Engineer: The target is a UspA domain-containing protein from Actinomycetota: MMNRIFVAVDDSSPALAAATFAIRLVLEQPAELHFVTINEPGRDSDIILRYVSSLAADAGVAASVEKCDGDHPFDALLVAAQLWKADLIIMGRSDMRRPGQPYVGSQTEHLLEFTHLPVLVVPDPEKSPQ

The starting binder is a nanobody, numbered sequentially: QVQLVESGGGSVQAGGSLRLSCAASGSTFNIGVMGWYRQAPGKQRELVAAIFKDGDPSYADFVKGRFTISRDNAKNTVYLQMNSLKPEDTAVYYCKAFKRSPDSPDIIYLYWGQGTQVTVSS

Predicted complex (target, then binder):
Amino acid sequence: MMNRIFVAVDDSSPALAAATFAIRLVLEQPAELHFVTINEPGRDSDIILRYVSSLAADAGVAASVEKCDGDHPFDALLVAAQLWKADLIIMGRSDMRRPGQPYVGSQTEHLLEFTHLPVLVVPDPEKSPQ
Amino acid sequence: QVQLVESGGGSVQAGGSLRLSCAASGSTFNIGVMGWYRQAPGKQRELVAAIFKDGDPSYADFVKGRFTISRDNAKNTVYLQMNSLKPEDTAVYYCKAFKRSPDSPDIIYLYWGQGTQVTVSS
């Protein structure tokens, strides 16, 4: 079923919530977990991947990591998911604001239009406590 | 929640040293990583160094052993010792922290400090 979970992360609240959600899924139903971030200048990518890996390790969950390079980052994510043979993509939903990244409509909608994989989108928990 | 207060910035001649501090106050339980970022005029903000709760550090390539990050978990304070400073190190230095909520472990809080100016004269 969902044996290979691919999680796109960055240093935003919803992306980090997607990582914690994915870790919880693996605790309930063992699966392979893969964290991926877009490689950007300043090496924040390494810190993000190490942080989410530490969250997984604290829960006793093994995870692999990957940095994606490219001029078209969401196309790079789709290729990475295919190469890794993901069964599920998990990602955060950016809110309407302009926090230095496009809001969820442009980036998430692009991925959803072009992937044949199931996608789970995790909302910003700080704005909509569930 | 958490407040981050930077200190230790200032002006120094090239080759000099400065030590930055970032104290976290408030609900500081479960701060997993703290770090320093900098932004020079007309440039994008970039990572300088970060340190995890276990004391494991990470440095940007441009640091090349000139800076050392350390962490006092009892005080929830992170330090950046900057040696052999160069004019290109002139920037506003910001502290950042990632904290996992103790009540809702799916929630990760991101905090930034106000920044402290470092100016290195030739």
């Amino acid at each position: 079923m969902m044996n290979r979970i691919f999680v796109a992360v960055d240093d935003s609240s919803p992306a980090l919530a997607a990582a914690t959600f994915a870790i919880r899924l693996v605790l309930e139903q063992p699966a392979e977990l893969h964290f991926v971030t877009i490689n950007e200048p300043g090496r924040d990518s390494d810190i993000i991947l190490r942080y989410v890996s530490s969250l997984a390790a604290d829960a006793g969950v093994a995870a692999s990591v990957e940095k994606c390079d490219g001029d078209h980052p969401f196309d790079a994510l789709l290729v990475a998911a295919q190469l890794w043979k993901a069964d599920l993509i998990i990602m955060g939903r950016s809110d309407m604001r302009r926090p230095g990244q496009p809001y969820v409509g442009s980036q998430t909608e692009h991925l959803l239009e072009f992937t044949h994989l199931p996608v789970l989108v995790v909302p910003d928990p700080e704005k909509s406590p569930q | 929640q958490v407040q981050l207060v930077e200190s230790g910035g200032g002006s120094v001649q090239a080759g000099g040293s400065l030590r930055l501090s970032c104290a976290a106050s408030g609900s500081t339980f479960n701060i997993g990583v703290m770090g320093w970022y900098r932004q020079a005029p007309g440039k994008q903000r970039e990572l300088v160094a970060a340190i995890f709760k276990d004391g494991d550090p990470s440095y940007a390539d441009f640091v090349k052993g000139r800076f050392t990050i350390s962490r006092d978990n009892a005080k929830n304070t992170v330090y950046l010792q900057m040696n052999s400073l160069k004019p290109e190190d002139t920037a506003v230095y910001y502290c950042k922290a990632f904290k996992r909520s103790p009540d809702s472990p799916d929630i990760i809080y991101l905090y930034w400090g106000q920044g402290t100016q470092v100016t290195v004269s030739s």

How does it sit?

Analyst: All structures and outcomes here are predicted, not measured. CDR2 and nearby framework cover the target's R43, D44, I47, R50 and Y51. CDR3 lies along target L16 and T20, forming salt bridges to D11 and R24. This design is our first reference.

Engineer: Binder F98 touches target D11, L16 and Y51, and L110 touches S12 and L16. Does F98Y+L110Q gain or lose affinity?

Analyst: It is predicted to lose affinity, so the reference stays. Y98 trades target D11 for I48, and Q110 hydrogen-bonds to D11's backbone. Added polarity beside L16 may cost more than that bond repays.

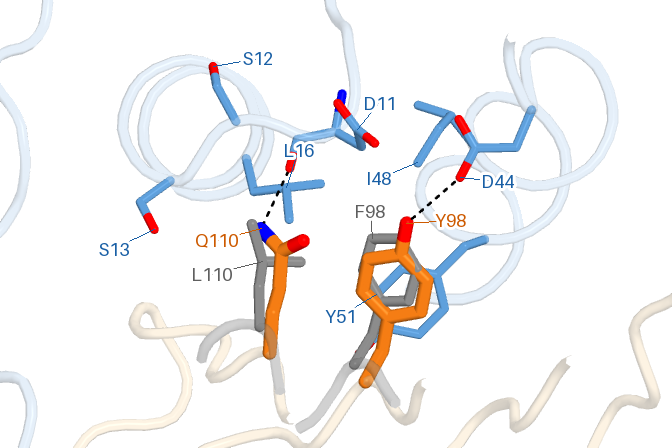
F98Y+L110Q near target D11, L16, I48 and Y51, with old side chains gray, new ones orange and target residues blue. Only one of the repeated predictions is pictured each time, with dashes for its possible hydrogen bonds; some don't hold up in repeat predictions, and the text doesn't count them.

Engineer: Does D56E+S58V+Y59E+F98I leave affinity intact? D56 pairs with target R50, S58 grazes R43 and I47, Y59's backbone bonds to R43, and F98 is as before.

Analyst: Predicted affinity actually increases, making this the reference. E56 and E59 preserve those interactions, V58 rests against target R43 and I47, and I98 keeps only Y51. Binder I108 gains a backbone bond to target S13. Valine's hydrophobic contact may help, but no mutation is isolated.

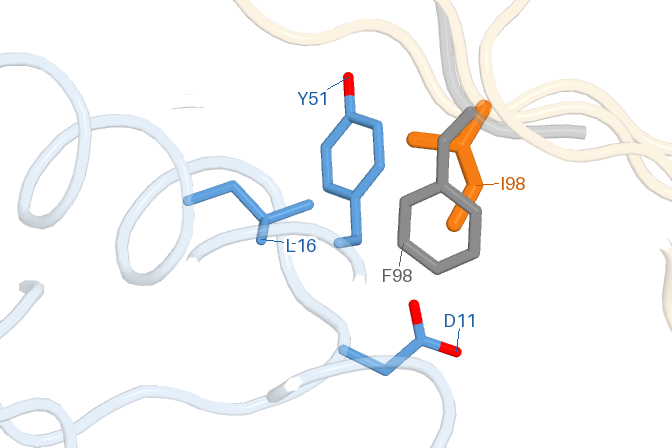
F98I beside target D11, L16 and Y51.

Engineer: G32 skims target Y51, and V58 meets R43 and I47. After G32R+V58K, is binding more or less avid?

Analyst: Far less avid in the prediction, with no reliable placement. Lysine near target R43 and R50 could be repelled, though R32 may also contribute.

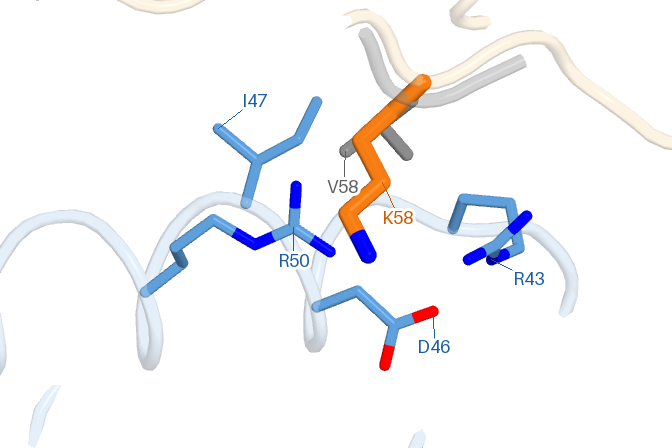
V58K overlaid on the reference pose, near target R43, I47 and R50.

Engineer: E56 pairs with target R50, while D106 pairs with R24 and bonds to T20 through the backbone. Gain or loss for E56Y+D106S?

Analyst: A large predicted loss, leaving the pose uncertain. Removing both acidic partners of these arginines is a plausible cause.

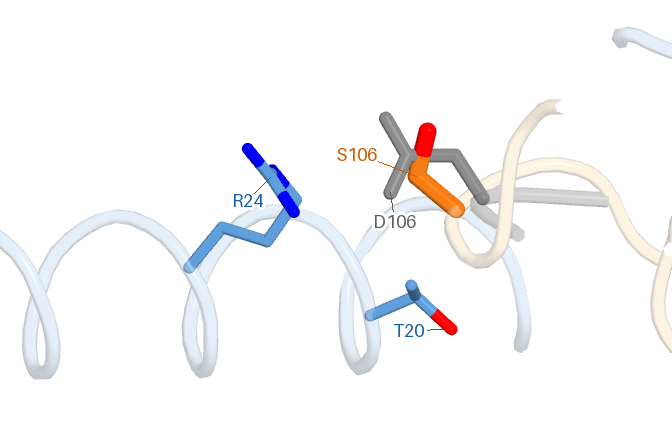
D106S beside target T20 and R24.

Engineer: A50 touches target I47, and F52 covers I47, R50 and Y51. E59 bonds to R43, and L110 now contacts D11, S12, S13 and L16. Does affinity survive A50I+F52R+E59W+L110W?

Analyst: No, computed affinity drops sharply, and no dependable complex emerges. Crowding or a charge against target I47 could be responsible, but the mutations can't be separated.

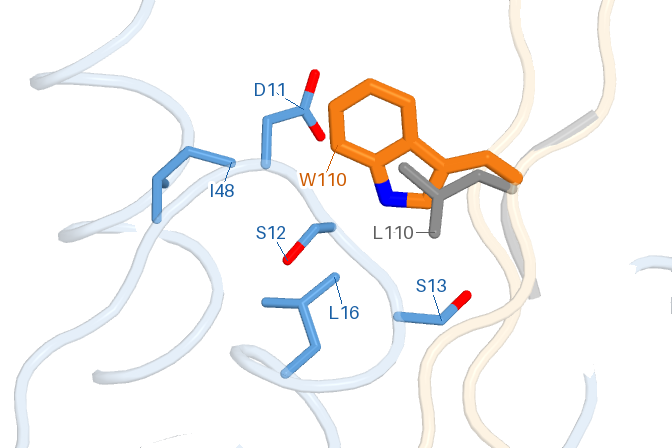
L110W superimposed on the reference pose, near target D11, S12, S13 and L16.

Engineer: F52V+D106I replaces the ring over target I47, R50 and Y51, and the acid paired with R24. More avid or less?

Analyst: Much less, by prediction, and the binder's position is unresolved. Valine probably covers less of that helix, while isoleucine cannot form a salt bridge.

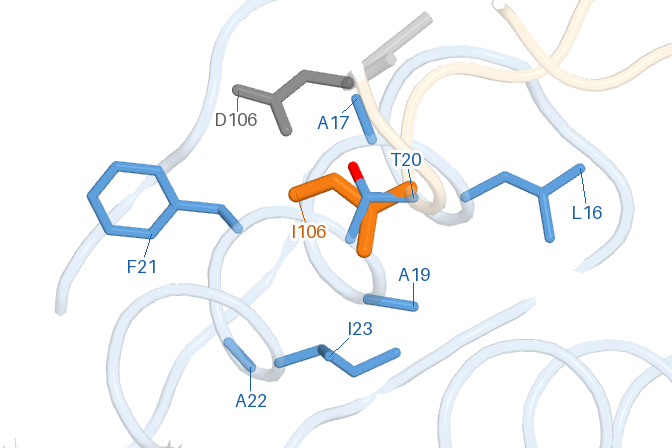
D106I laid onto the reference pose, near target A17, T20 and F21.

Engineer: I107 rests on target P125, and L110 on D11 through S13 and L16. Which way does I107E+L110N move affinity?

Analyst: Steeply down in the model, without a trustworthy pose. Both mutations make hydrophobic contacts polar, which likely makes burying them costly.

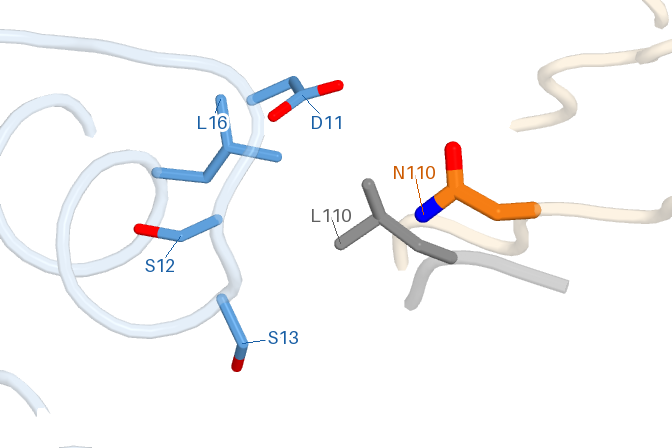
L110N beside target D11, S12, S13 and L16.

Engineer: P105 brushes target T20, and Y109 lies against P129. Is affinity preserved with P105I+Y109K?

Analyst: No, predicted affinity falls heavily, and the docking is uncertain. Those modest contacts hardly explain it; perhaps proline holds CDR3 in shape.

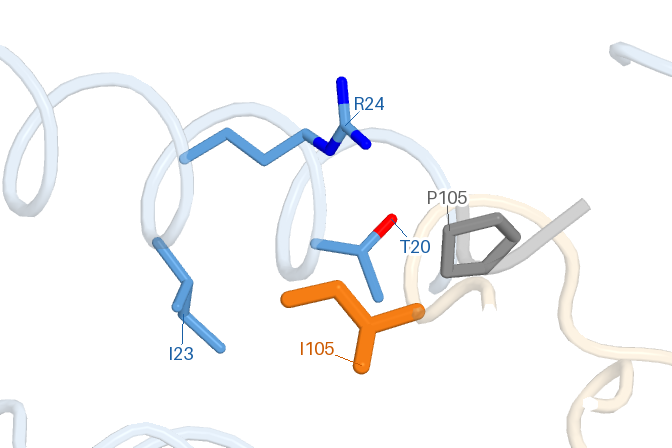
P105I near target T20, I23 and R24.

Engineer: I98 touches target Y51, and I107 touches P125. Does I98L+I107E bind more or less avidly?

Analyst: Far less avidly, the prediction suggests, with no settled orientation. I107E recurs in a large loss, casting suspicion on charge beside target P125, though it never appears alone.

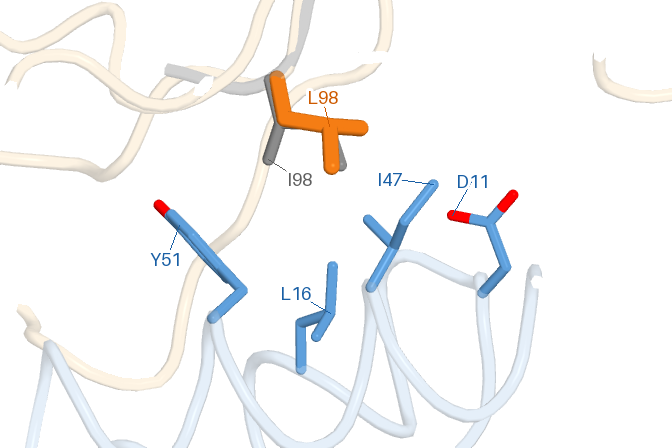
I98L placed on the reference pose, near target D11, L16, I47 and Y51.

Engineer: V58 contacts target R43 and I47. I108 contacts L16, T20 and Y51, with a backbone bond to S13. Does V58R+I108L gain or lose?

Analyst: It loses greatly in predicted affinity and has no convincing placement. Positive charge at 58 is again suspect, although leucine's different branching may also fit poorly.

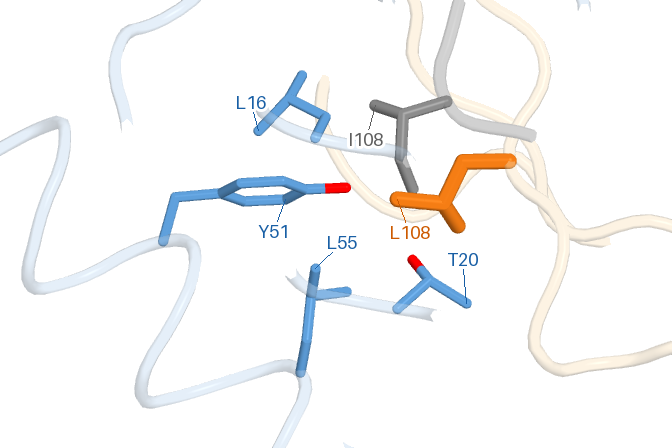
I108L beside target L16, T20, Y51 and L55.

Engineer: With I98 on target Y51 and Y109 on P129, does I98W+Y109R leave affinity intact?

Analyst: Modelled affinity rises, and this becomes the reference. W98 spans target D11, L16, I47, I48 and Y51, while R109 forms a salt bridge with E126. The broad ring probably fills the space between the helices, and the charge pairing may help too.

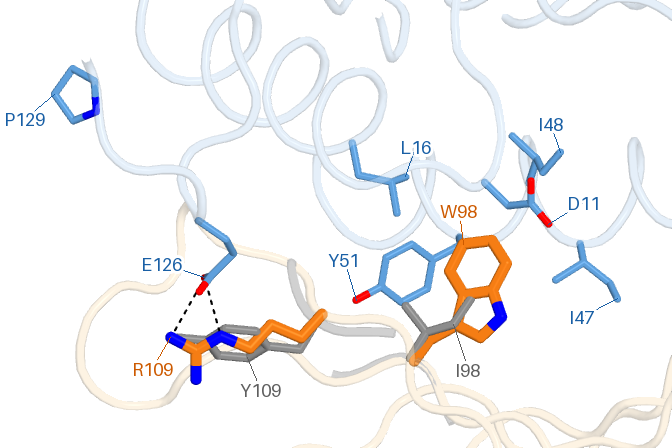
I98W+Y109R among target D11, L16, I47, I48, Y51, E126 and P129.

Engineer: E59's backbone bonds to target R43, and S104 has no consistent contact. Is E59Y+S104V more or less avid?

Analyst: More avid, as predicted, so both carry into the reference. Restored Y59 keeps the backbone bond, V104 leans on target R24, and binder P105 settles against T20 and F21. Binder R100 loosens from target L55, and D106 loses its R24 salt bridge. The added nonpolar contact may outweigh both.

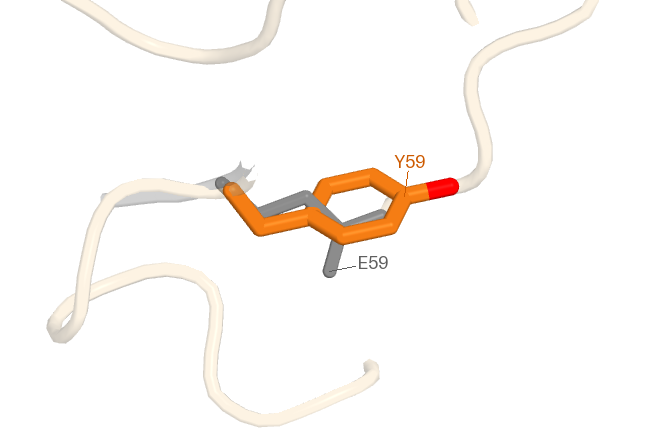
E59Y, with no target residue close enough to draw.

Engineer: R100 grazes target Y51 and L55, while D106 touches T20 and makes a backbone bond there. Gain or loss with R100Q+D106E?

Analyst: A predicted loss. Q100 stays marginal, and E106 only brushes target A17, T20 and P125. Binder I107 gains target E126, but P105 leaves T20 and F21, and I108 leaves T20. The longer acid may displace the loop, suggesting that fit matters at 106 beyond charge.

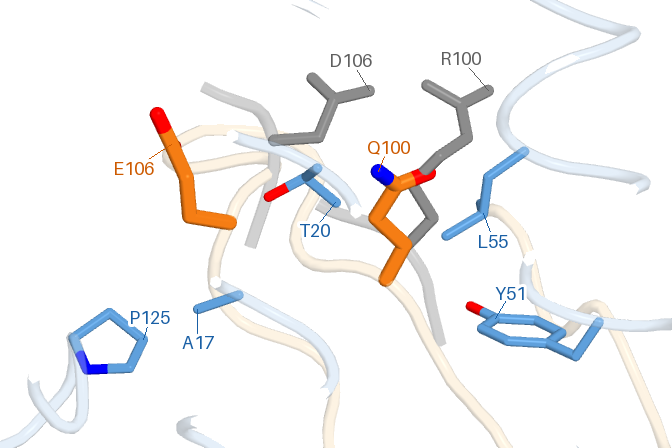
R100Q+D106E near target A17, T20, Y51, L55 and P125.

Engineer: V58 sits against target R43 and I47, and R109 pairs with E126. Does affinity hold after V58K+R109Y?

Analyst: No, expected affinity plunges, and the pose is unreliable. Tyrosine gives up the salt bridge but was tolerated earlier, so lysine is the likelier cause.

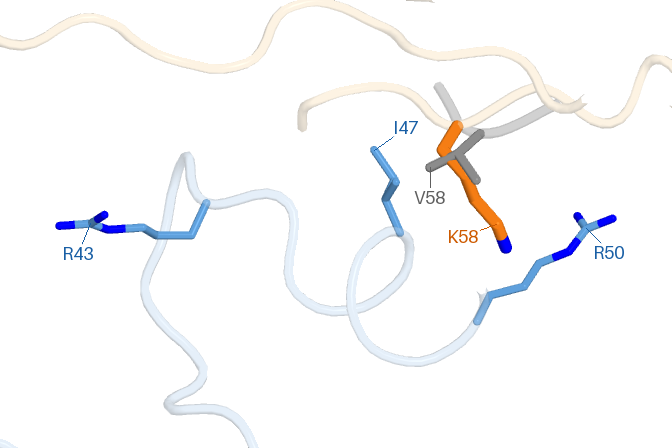
V58K beside target R43, I47 and R50.

Engineer: V58K+W98M changes that same valine and the ring spanning target D11, L16, I47, I48 and Y51. More or less avid?

Analyst: Much less avid, according to the prediction. K58 retains only target I47, and M98 only Y51. Binder L110 gains target S12, but L47 loses R43, and P105 loses T20 and F21. Repulsion and reduced packing may both contribute.

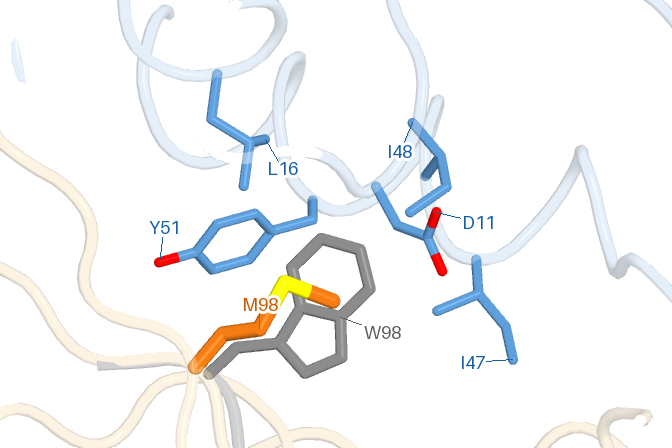
W98M near target D11, L16, I47, I48 and Y51.

Engineer: Which design is best overall?

Analyst: The reference carrying D56E+S58V+F98W+S104V+Y109R, predicted to be far better than the start, with a confident interface: QVQLVESGGGSVQAGGSLRLSCAASGSTFNIGVMGWYRQAPGKQRELVAAIFKDGEPVYADFVKGRFTISRDNAKNTVYLQMNSLKPEDTAVYYCKAWKRSPDVPDIIRLYWGQGTQVTVSS

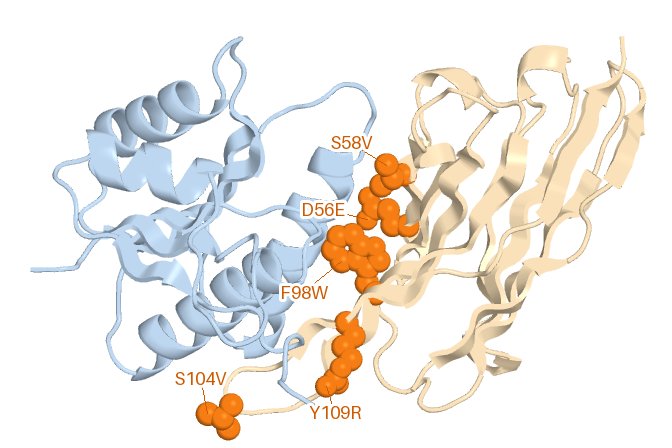
The final complex, with the target pale blue, the binder pale orange and side chains that differ from the start as orange spheres.

Engineer: What does this target want from a binder?

Analyst: The predictions favor hydrophobic cover over target L16, I47 and Y51, supplied by binder F52, V58, W98, I108 and L110. Binder V104, P105 and I107 extend it toward target R24, F21 and P125, with a short aspartate at 106 against T20. Complementary charges surround this: binder E56, D61, K96 and R109 pair with target R50, R43, D11 and E126, respectively, while binder Y37 hydrogen-bonds to target D44.

They disfavor positive charge at binder 58, polar replacements at 107 and 110, and replacing F52 or D106. Every design combines mutations, so these single-position preferences remain inferences.